The starting design was a 121-residue nanobody against a toprim domain-containing protein from Spiroplasma. All structures and binding effects here are computed estimates that experiments would still have to confirm.

Target sequence: MFVCLFCHNDLRDQTKLCVVSNFFDIIKIEATKVFNGVYHVLNGEINVKNGITPDKLTFPALESRMNDKIIKEVIIAVGATFEGEVTAQYLKTFLQSFDIKISRLAQGIPIYWWFFRLLLMR

Starting nanobody: QVQLVESGGGLVQAGGSLRLSCAASGYTDSIVIVGWFRQAPGKEREGVAAMVTGDGSTLYADSVKGRFTISRDKGKNTVYLQMDSLKPEDTATYYCAALVRTGPNSFTVQWGQGTQVTVSS

Modelled complex:
Amino acid sequence: MFVCLFCHNDLRDQTKLCVVSNFFDIIKIEATKVFNGVYHVLNGEINVKNGITPDKLTFPALESRMNDKIIKEVIIAVGATFEGEVTAQYLKTFLQSFDIKISRLAQGIPIYWWFFRLLLMR
Amino acid sequence: QVQLVESGGGLVQAGGSLRLSCAASGYTDSIVIVGWFRQAPGKEREGVAAMVTGDGSTLYADSVKGRFTISRDKGKNTVYLQMDSLKPEDTATYYCAALVRTGPNSFTVQWGQGTQVTVSS
Repeated sequence: MFVCLFCHNDLRDQTKLCVVSNFFDIIKIEATKVFNGVYHVLNGEINVKNGITPDKLTFPALESRMNDKIIKEVIIAVGATFEGEVTAQYLKTFLQSFDIKISRLAQGIPIYWWFFRLLLMR
Repeated sequence: QVQLVESGGGLVQAGGSLRLSCAASGYTDSIVIVGWFRQAPGKEREGVAAMVTGDGSTLYADSVKGRFTISRDKGKNTVYLQMDSLKPEDTATYYCAALVRTGPNSFTVQWGQGTQVTVSS
């Protein structure tokens, strides 16, 4: 699995999924030492002006992963830019049909209150 | 199959207001996201505001938060951009755009032709 070896680690919480735009975002999140779940990489963001539509991203693989009904919580870790916000809102709509908790992590420096909330809740 | 037509642009003094309209026609139930973009001369096109049609969630570029409001008329397939406290730097051609679902895993982007907004000091 290209996402990480951690996704097959018994010590990782397999019920918590963090959705990121790019593989390098995993490195940034792992450096915080706060998140103990697994990842899904979209390989980009929805970008209307450049014609990047959801079918050019890994949404089909995400759907398949959600249909296993192992995931109970999704943390959306995109959305520091306009395109990231569009992607985050589309993700919320995409995930509505699953019986899961959806949380949002604002990317960037700790000045974003959502990122601080996630840290405080651990 | 979805067509978008903008209107409501014009000349306005700084501090003034305008409301842009984007009338959608065709298979409008296929629109997943609709939004406003703008392009000033010599600059790249940038996102301004967007709405997810399913739950009505809205989002805005930082440069327009608190001044611009995206909304829709549920009965008319029309999306609006209310622009308040306009500044000269808001001068641009404004485009409506929609992310349209064309199949189970198939999408396209539709653009309007644009409407000019000019803000004089």

Residues are numbered sequentially along each chain, without an antibody numbering scheme. The binder's CDR1 (V32, I33) and CDR2 (V52, L59) lay against a helical face of the target comprising F82, E85, V86, Q89 and Y90. CDR3 (L99, N105, F107) covered the target's T53, P54 and D55. Binder residues F37, V109 and W111 gathered around V48 in a target loop, while framework E44 and R45 held the neighboring target K49 through a salt bridge and a backbone hydrogen bond, respectively.

Each step mutated the best design so far, called the template, and was compared with it.

## Step 1: I33F

In CDR1, I33 rested against the target's Y90. With I33F introduced, predicted binding stayed about the same, and the template was unchanged. The ring reached target V48 and V86 but gave up Y90, so one hydrophobic contact may simply have been traded for another.

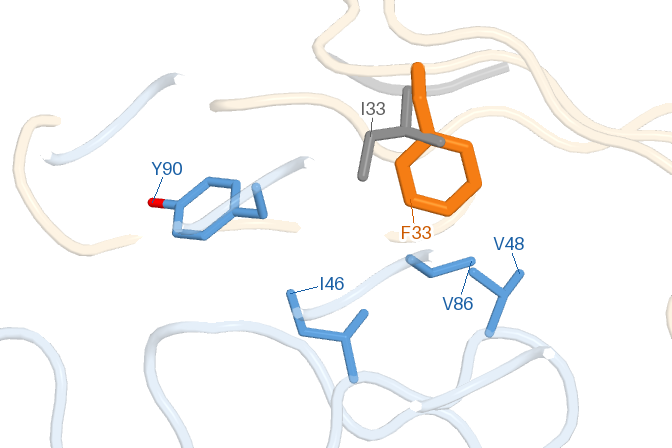
I33F near target I46, V48, V86 and Y90, with the old side chain gray, the new one orange and target residues blue. Here and below, any dashes link polar atoms that lie close in one sampled model; some don't hold up in repeat predictions, and the text doesn't count them.

## Step 2: V109Y

V109 in CDR3 sat against the target's V48. According to the prediction, the V109Y variant bound far worse than the template. No reliable pose emerged, which suggests that the space beside this target loop was too tight for tyrosine.

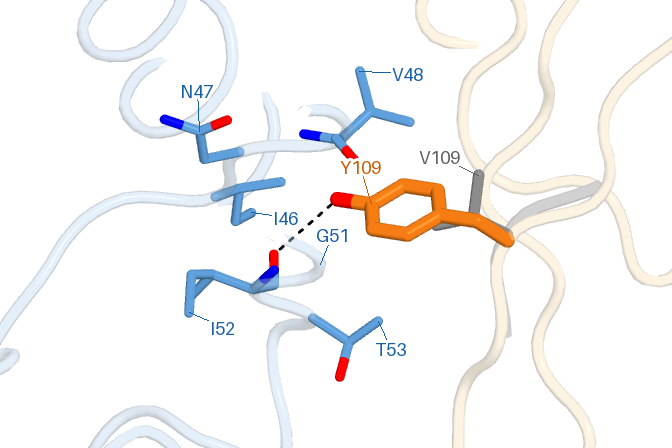
V109Y beside the target loop from I46 to T53.

## Step 3: S106V

S106 in CDR3 only grazed the target's D55. Computed affinity following S106V turned out essentially unchanged. Valine made no lasting contact with the target, so the position probably contributed little to the interface.

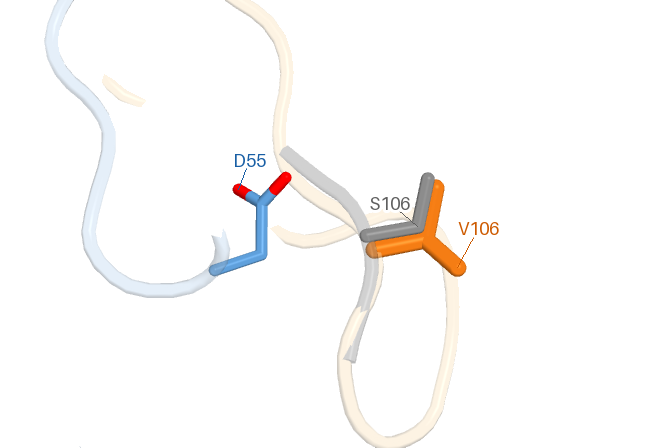
S106V with target D55.

## Step 4: V52F

In CDR2, V52 leaned on the target's Q89. V52F greatly improved predicted binding and became part of the template. Phenylalanine lay against target V86, Q89 and Y90, and the binder's S57 also settled onto Q89. The ring likely covered a largely hydrophobic stretch of helix that valine was too short to reach.

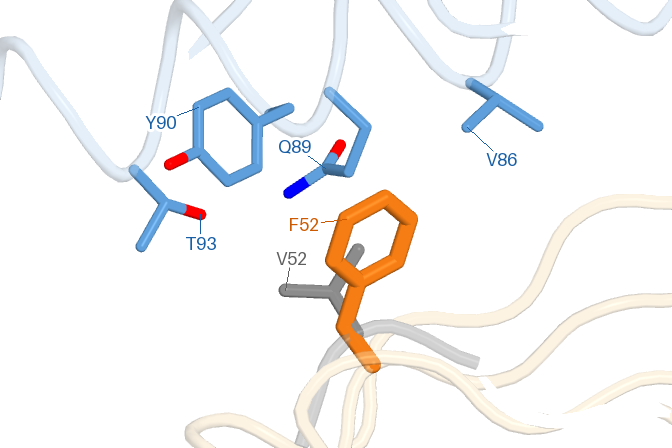
V52F with target V86, Q89, Y90 and T93.

## Step 5: F107W

F107 in CDR3 covered the target's T53, P54 and D55. When F107W was introduced, modelled binding weakened. Tryptophan kept those partners and added target Y90, so the contacts do not explain the loss. The larger ring may have fitted less comfortably.

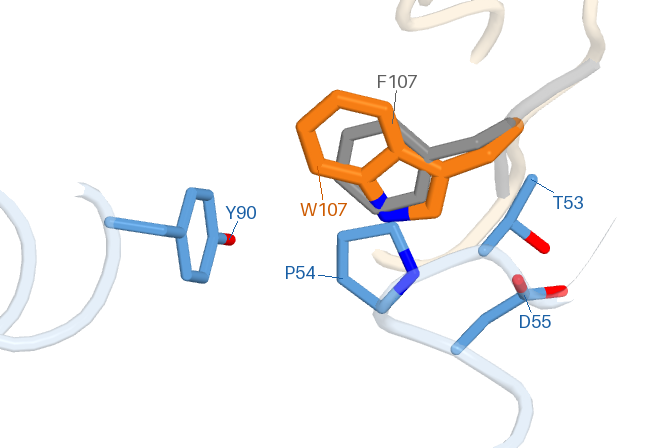
F107W with target T53, P54, D55 and Y90.

## Step 6: T108Y

T108 in CDR3 just brushed the target's T53. The T108Y variant was predicted to bind much like the template and was not retained. Tyrosine also only skimmed T53, its extra bulk apparently finding nothing to bury.

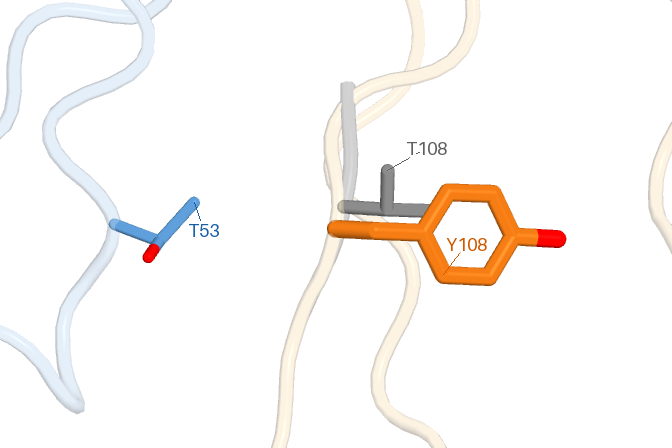
T108Y with target T53.

## Step 7: D55Y

The binder's own D55, in CDR2, had marginal contact with target Q89 and T93. Predicted affinity following D55Y was lower. Tyrosine did no more than graze target Q96, and the binder's S57 lost its packing on Q89. The bulky ring may have displaced CDR2 without gaining a useful partner.

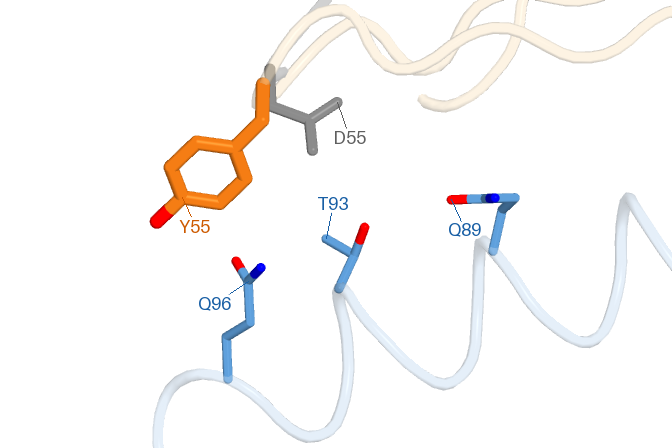
Binder D55Y with target Q89, T93 and Q96.

## Step 8: V109K

V109, still valine in the template, contacted the target's V48. V109K severely impaired computed binding, and the complex could not be placed with confidence. Lysine is long and charged, and it would sit near the target's positive K49. Together with the tyrosine result, this pointed to a site suited to a compact, nonpolar side chain.

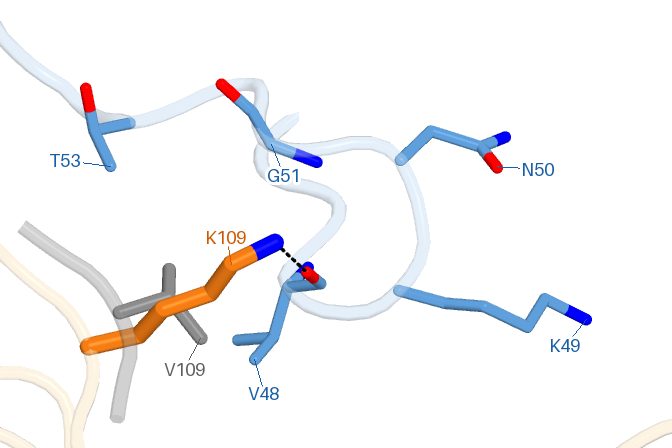
V109K with target V48, K49, N50, G51 and T53.

## Step 9: F52S

The template's F52 spanned target V86, Q89 and Y90. With F52S introduced, predicted binding weakened sharply. Serine formed a hydrogen bond to target T93 but lost the ring's packing. An exposed hydrogen bond competes with water and probably could not repay the lost hydrophobic burial.

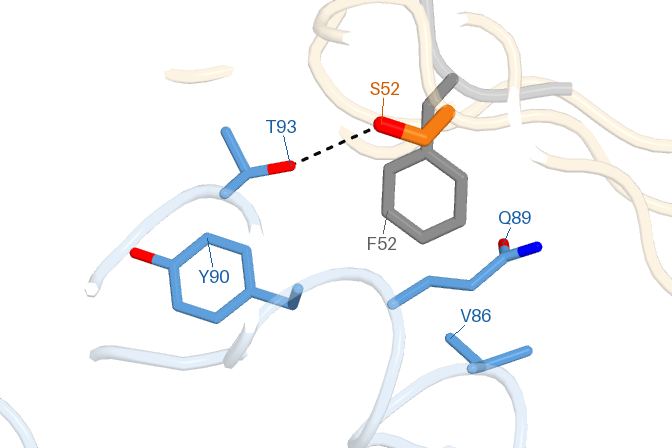
F52S with target V86, Q89, Y90 and T93.

## Step 10: T108P

T108 lay at the fringe of the target's T53. According to the prediction, the T108P variant bound far worse than the template. Proline had no steady target contact, and the binder's N105 came off target D55, although the binder's D55 gained a hydrogen bond to Q89. Since tyrosine was tolerated here, proline's constrained backbone and missing amide hydrogen probably distorted CDR3.

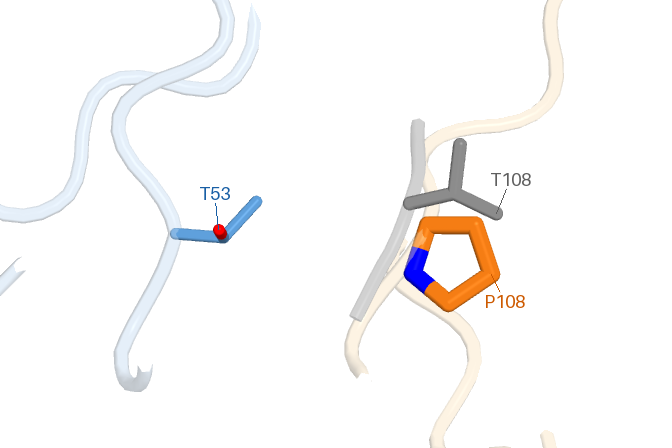
T108P with target T53.

## Step 11: F107L

The ring of F107 rested on target T53, P54 and D55. Modelled affinity following F107L was much lower, and no dependable pose was found. Leucine is hydrophobic but lacks a flat aromatic face, which often stacks well on proline. With tryptophan also worse, the site seemed to favor both the shape and the size of phenylalanine.

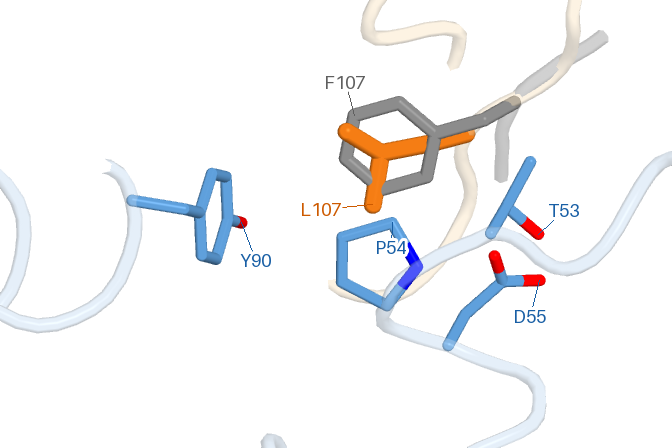
F107L with target T53, P54, D55 and Y90.

## Step 12: F52H

F52 lay across V86, Q89 and Y90 on the target helix. F52H greatly impaired predicted binding. Histidine instead touched and hydrogen-bonded to target T93, while the binder's L59 replaced S57 against Q89. As with serine, a polar side chain left the hydrophobic patch, suggesting that a ring alone was not enough.

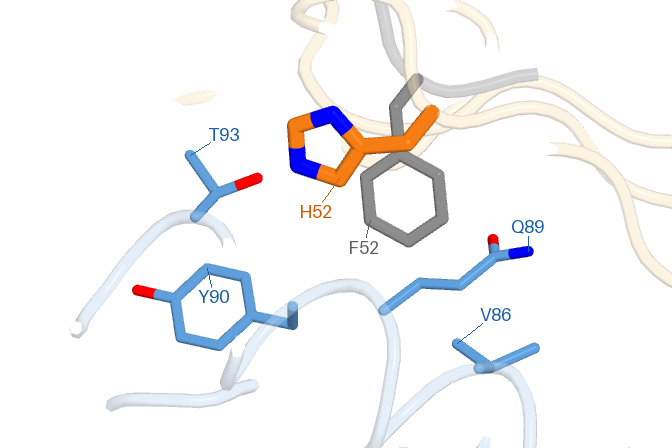
F52H with target V86, Q89, Y90 and T93.

## Step 13: L59F

L59 in CDR2 nestled against the target's F82, E85 and V86. When L59F was introduced, computed binding fell steeply. The model gave no trustworthy pose. Leucine may already have filled the available space, leaving no room for a broader, stiffer side chain.

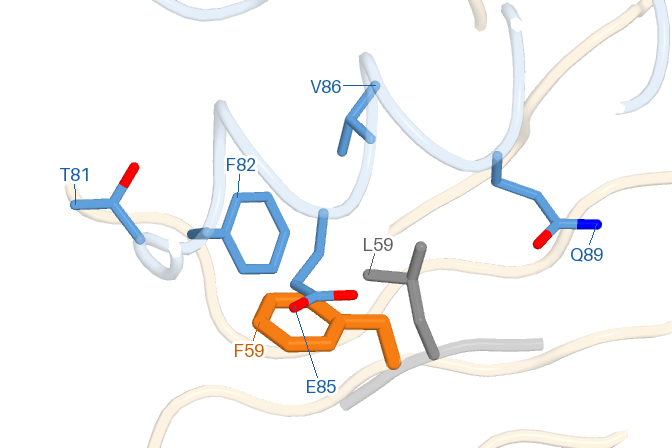
L59F with target T81, F82, E85, V86 and Q89.

## Step 14: S106R

S106 had only a glancing contact with the target's D55. The S106R variant was predicted to bind about as well as the template and was set aside. Despite its opposite charge, arginine only brushed the aspartate and formed no salt bridge. As with valine, the side chain probably stayed mostly in solvent.

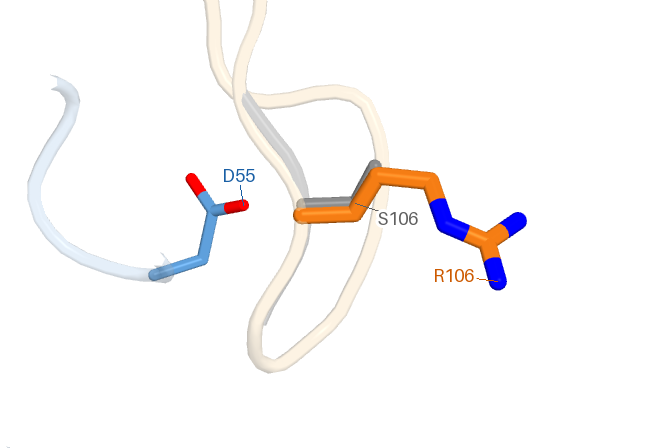
S106R with target D55.

## Step 15: L59K

L59 bridged target F82, E85 and V86. Predicted affinity following L59K turned out lower. Lysine formed a salt bridge with target E85 and lay along E85 and Q89, but gave up F82 and V86. The charge pair was apparently worth less than leucine's hydrophobic fit.

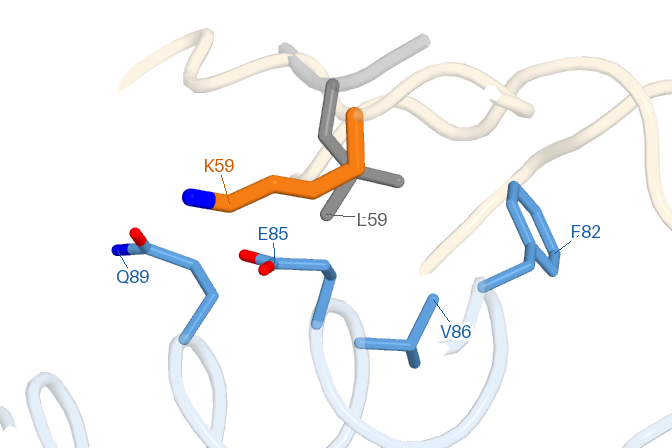
L59K with target F82, E85, V86 and Q89.

## Step 16: N105G

N105 in CDR3 pressed against the target's D55. N105G weakened modelled binding. Glycine hardly reached the aspartate, so removing the side chain likely cost useful packing and may also have loosened the loop.

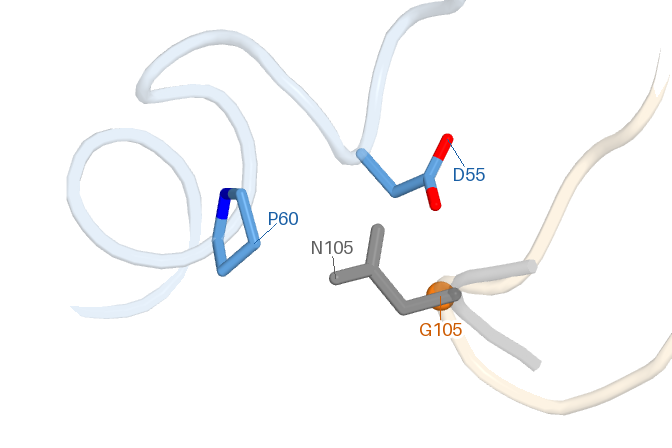
N105G with target D55 and P60.

## Step 17: I33F

I33F was tried again, now in a template carrying F52, where I33 only grazed the target's V86. With the mutation introduced, predicted binding improved, and it joined the template. F33 packed against target I46, V48 and V86, and the binder's D55 gained a hydrogen bond to Q89.

In step 1, the same mutation had cost a contact with target Y90. Here F52 already covered Y90 and isoleucine had little to lose, which may be why the ring now paid off.

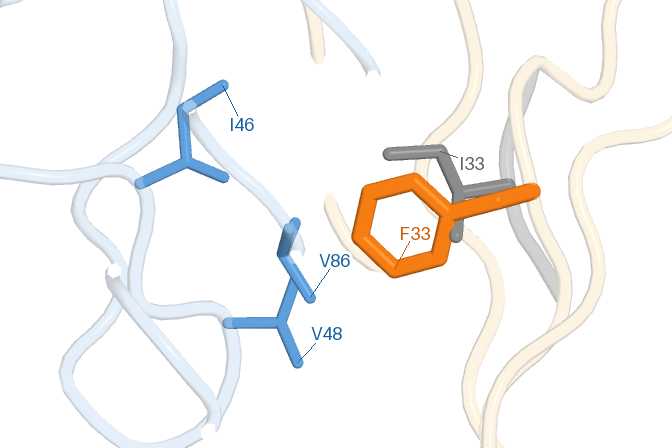
I33F with target I46, V48 and V86.

## Step 18: L99P

L99 in CDR3 lay on the target's T53 and P54. According to the prediction, the L99P variant bound worse than the template. Proline contacted target V48 instead, and the binder's V109 lost its own contact with V48. The shorter, rigid residue probably uncovered T53 and P54 and shifted the base of the loop.

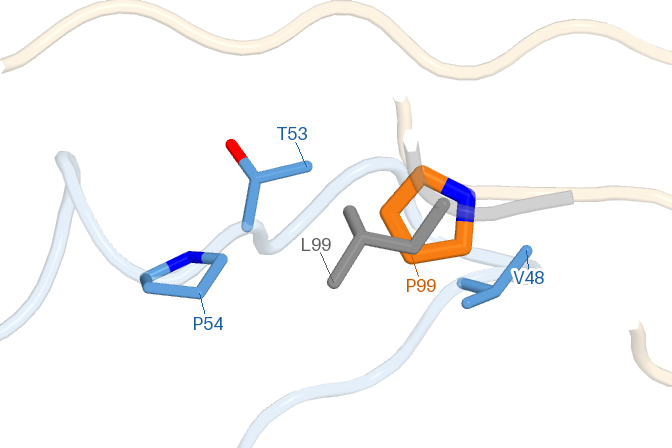
L99P with target V48, T53 and P54.

## The final design

The best design was I33F/V52F. It was predicted to bind far better than the starting nanobody, with a confidently modelled interface.

Final sequence: QVQLVESGGGLVQAGGSLRLSCAASGYTDSIVFVGWFRQAPGKEREGVAAMFTGDGSTLYADSVKGRFTISRDKGKNTVYLQMDSLKPEDTATYYCAALVRTGPNSFTVQWGQGTQVTVSS

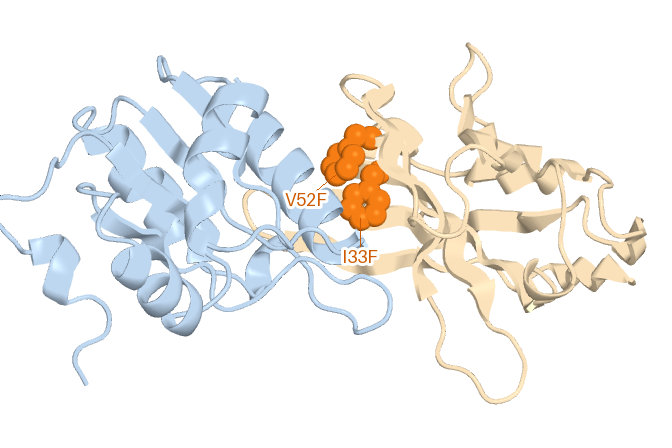
The whole final complex, with the target pale blue, the binder pale orange and the side chains that differ from the start as orange spheres.

## What the target wants

The predictions favored hydrophobic side chains closely matched to their sites. On the target helix, that meant phenylalanine at binder position 52 over V86, Q89 and Y90, and leucine at 59 against F82, E85 and V86. With F52 present, phenylalanine at 33 usefully linked the helix to target I46 and V48.

In CDR3, they favored the compact V109 beside target V48, L99 and F107 over target T53 and P54, and N105 against target D55. The binder's D55 and S57 hydrogen-bonded to target Q89 in the final model. The framework contacts with target V48, K49 and F82 were also present, though never tested by mutation.

The predictions disfavored trading hydrophobic packing for polar contacts at binder positions 52 and 59, adding bulk at 55, 59, 107 or 109, shrinking 105 or 107, and placing proline at 99 or 108. Position 106 tolerated valine and arginine, and 108 tolerated tyrosine, but neither offered a predicted gain.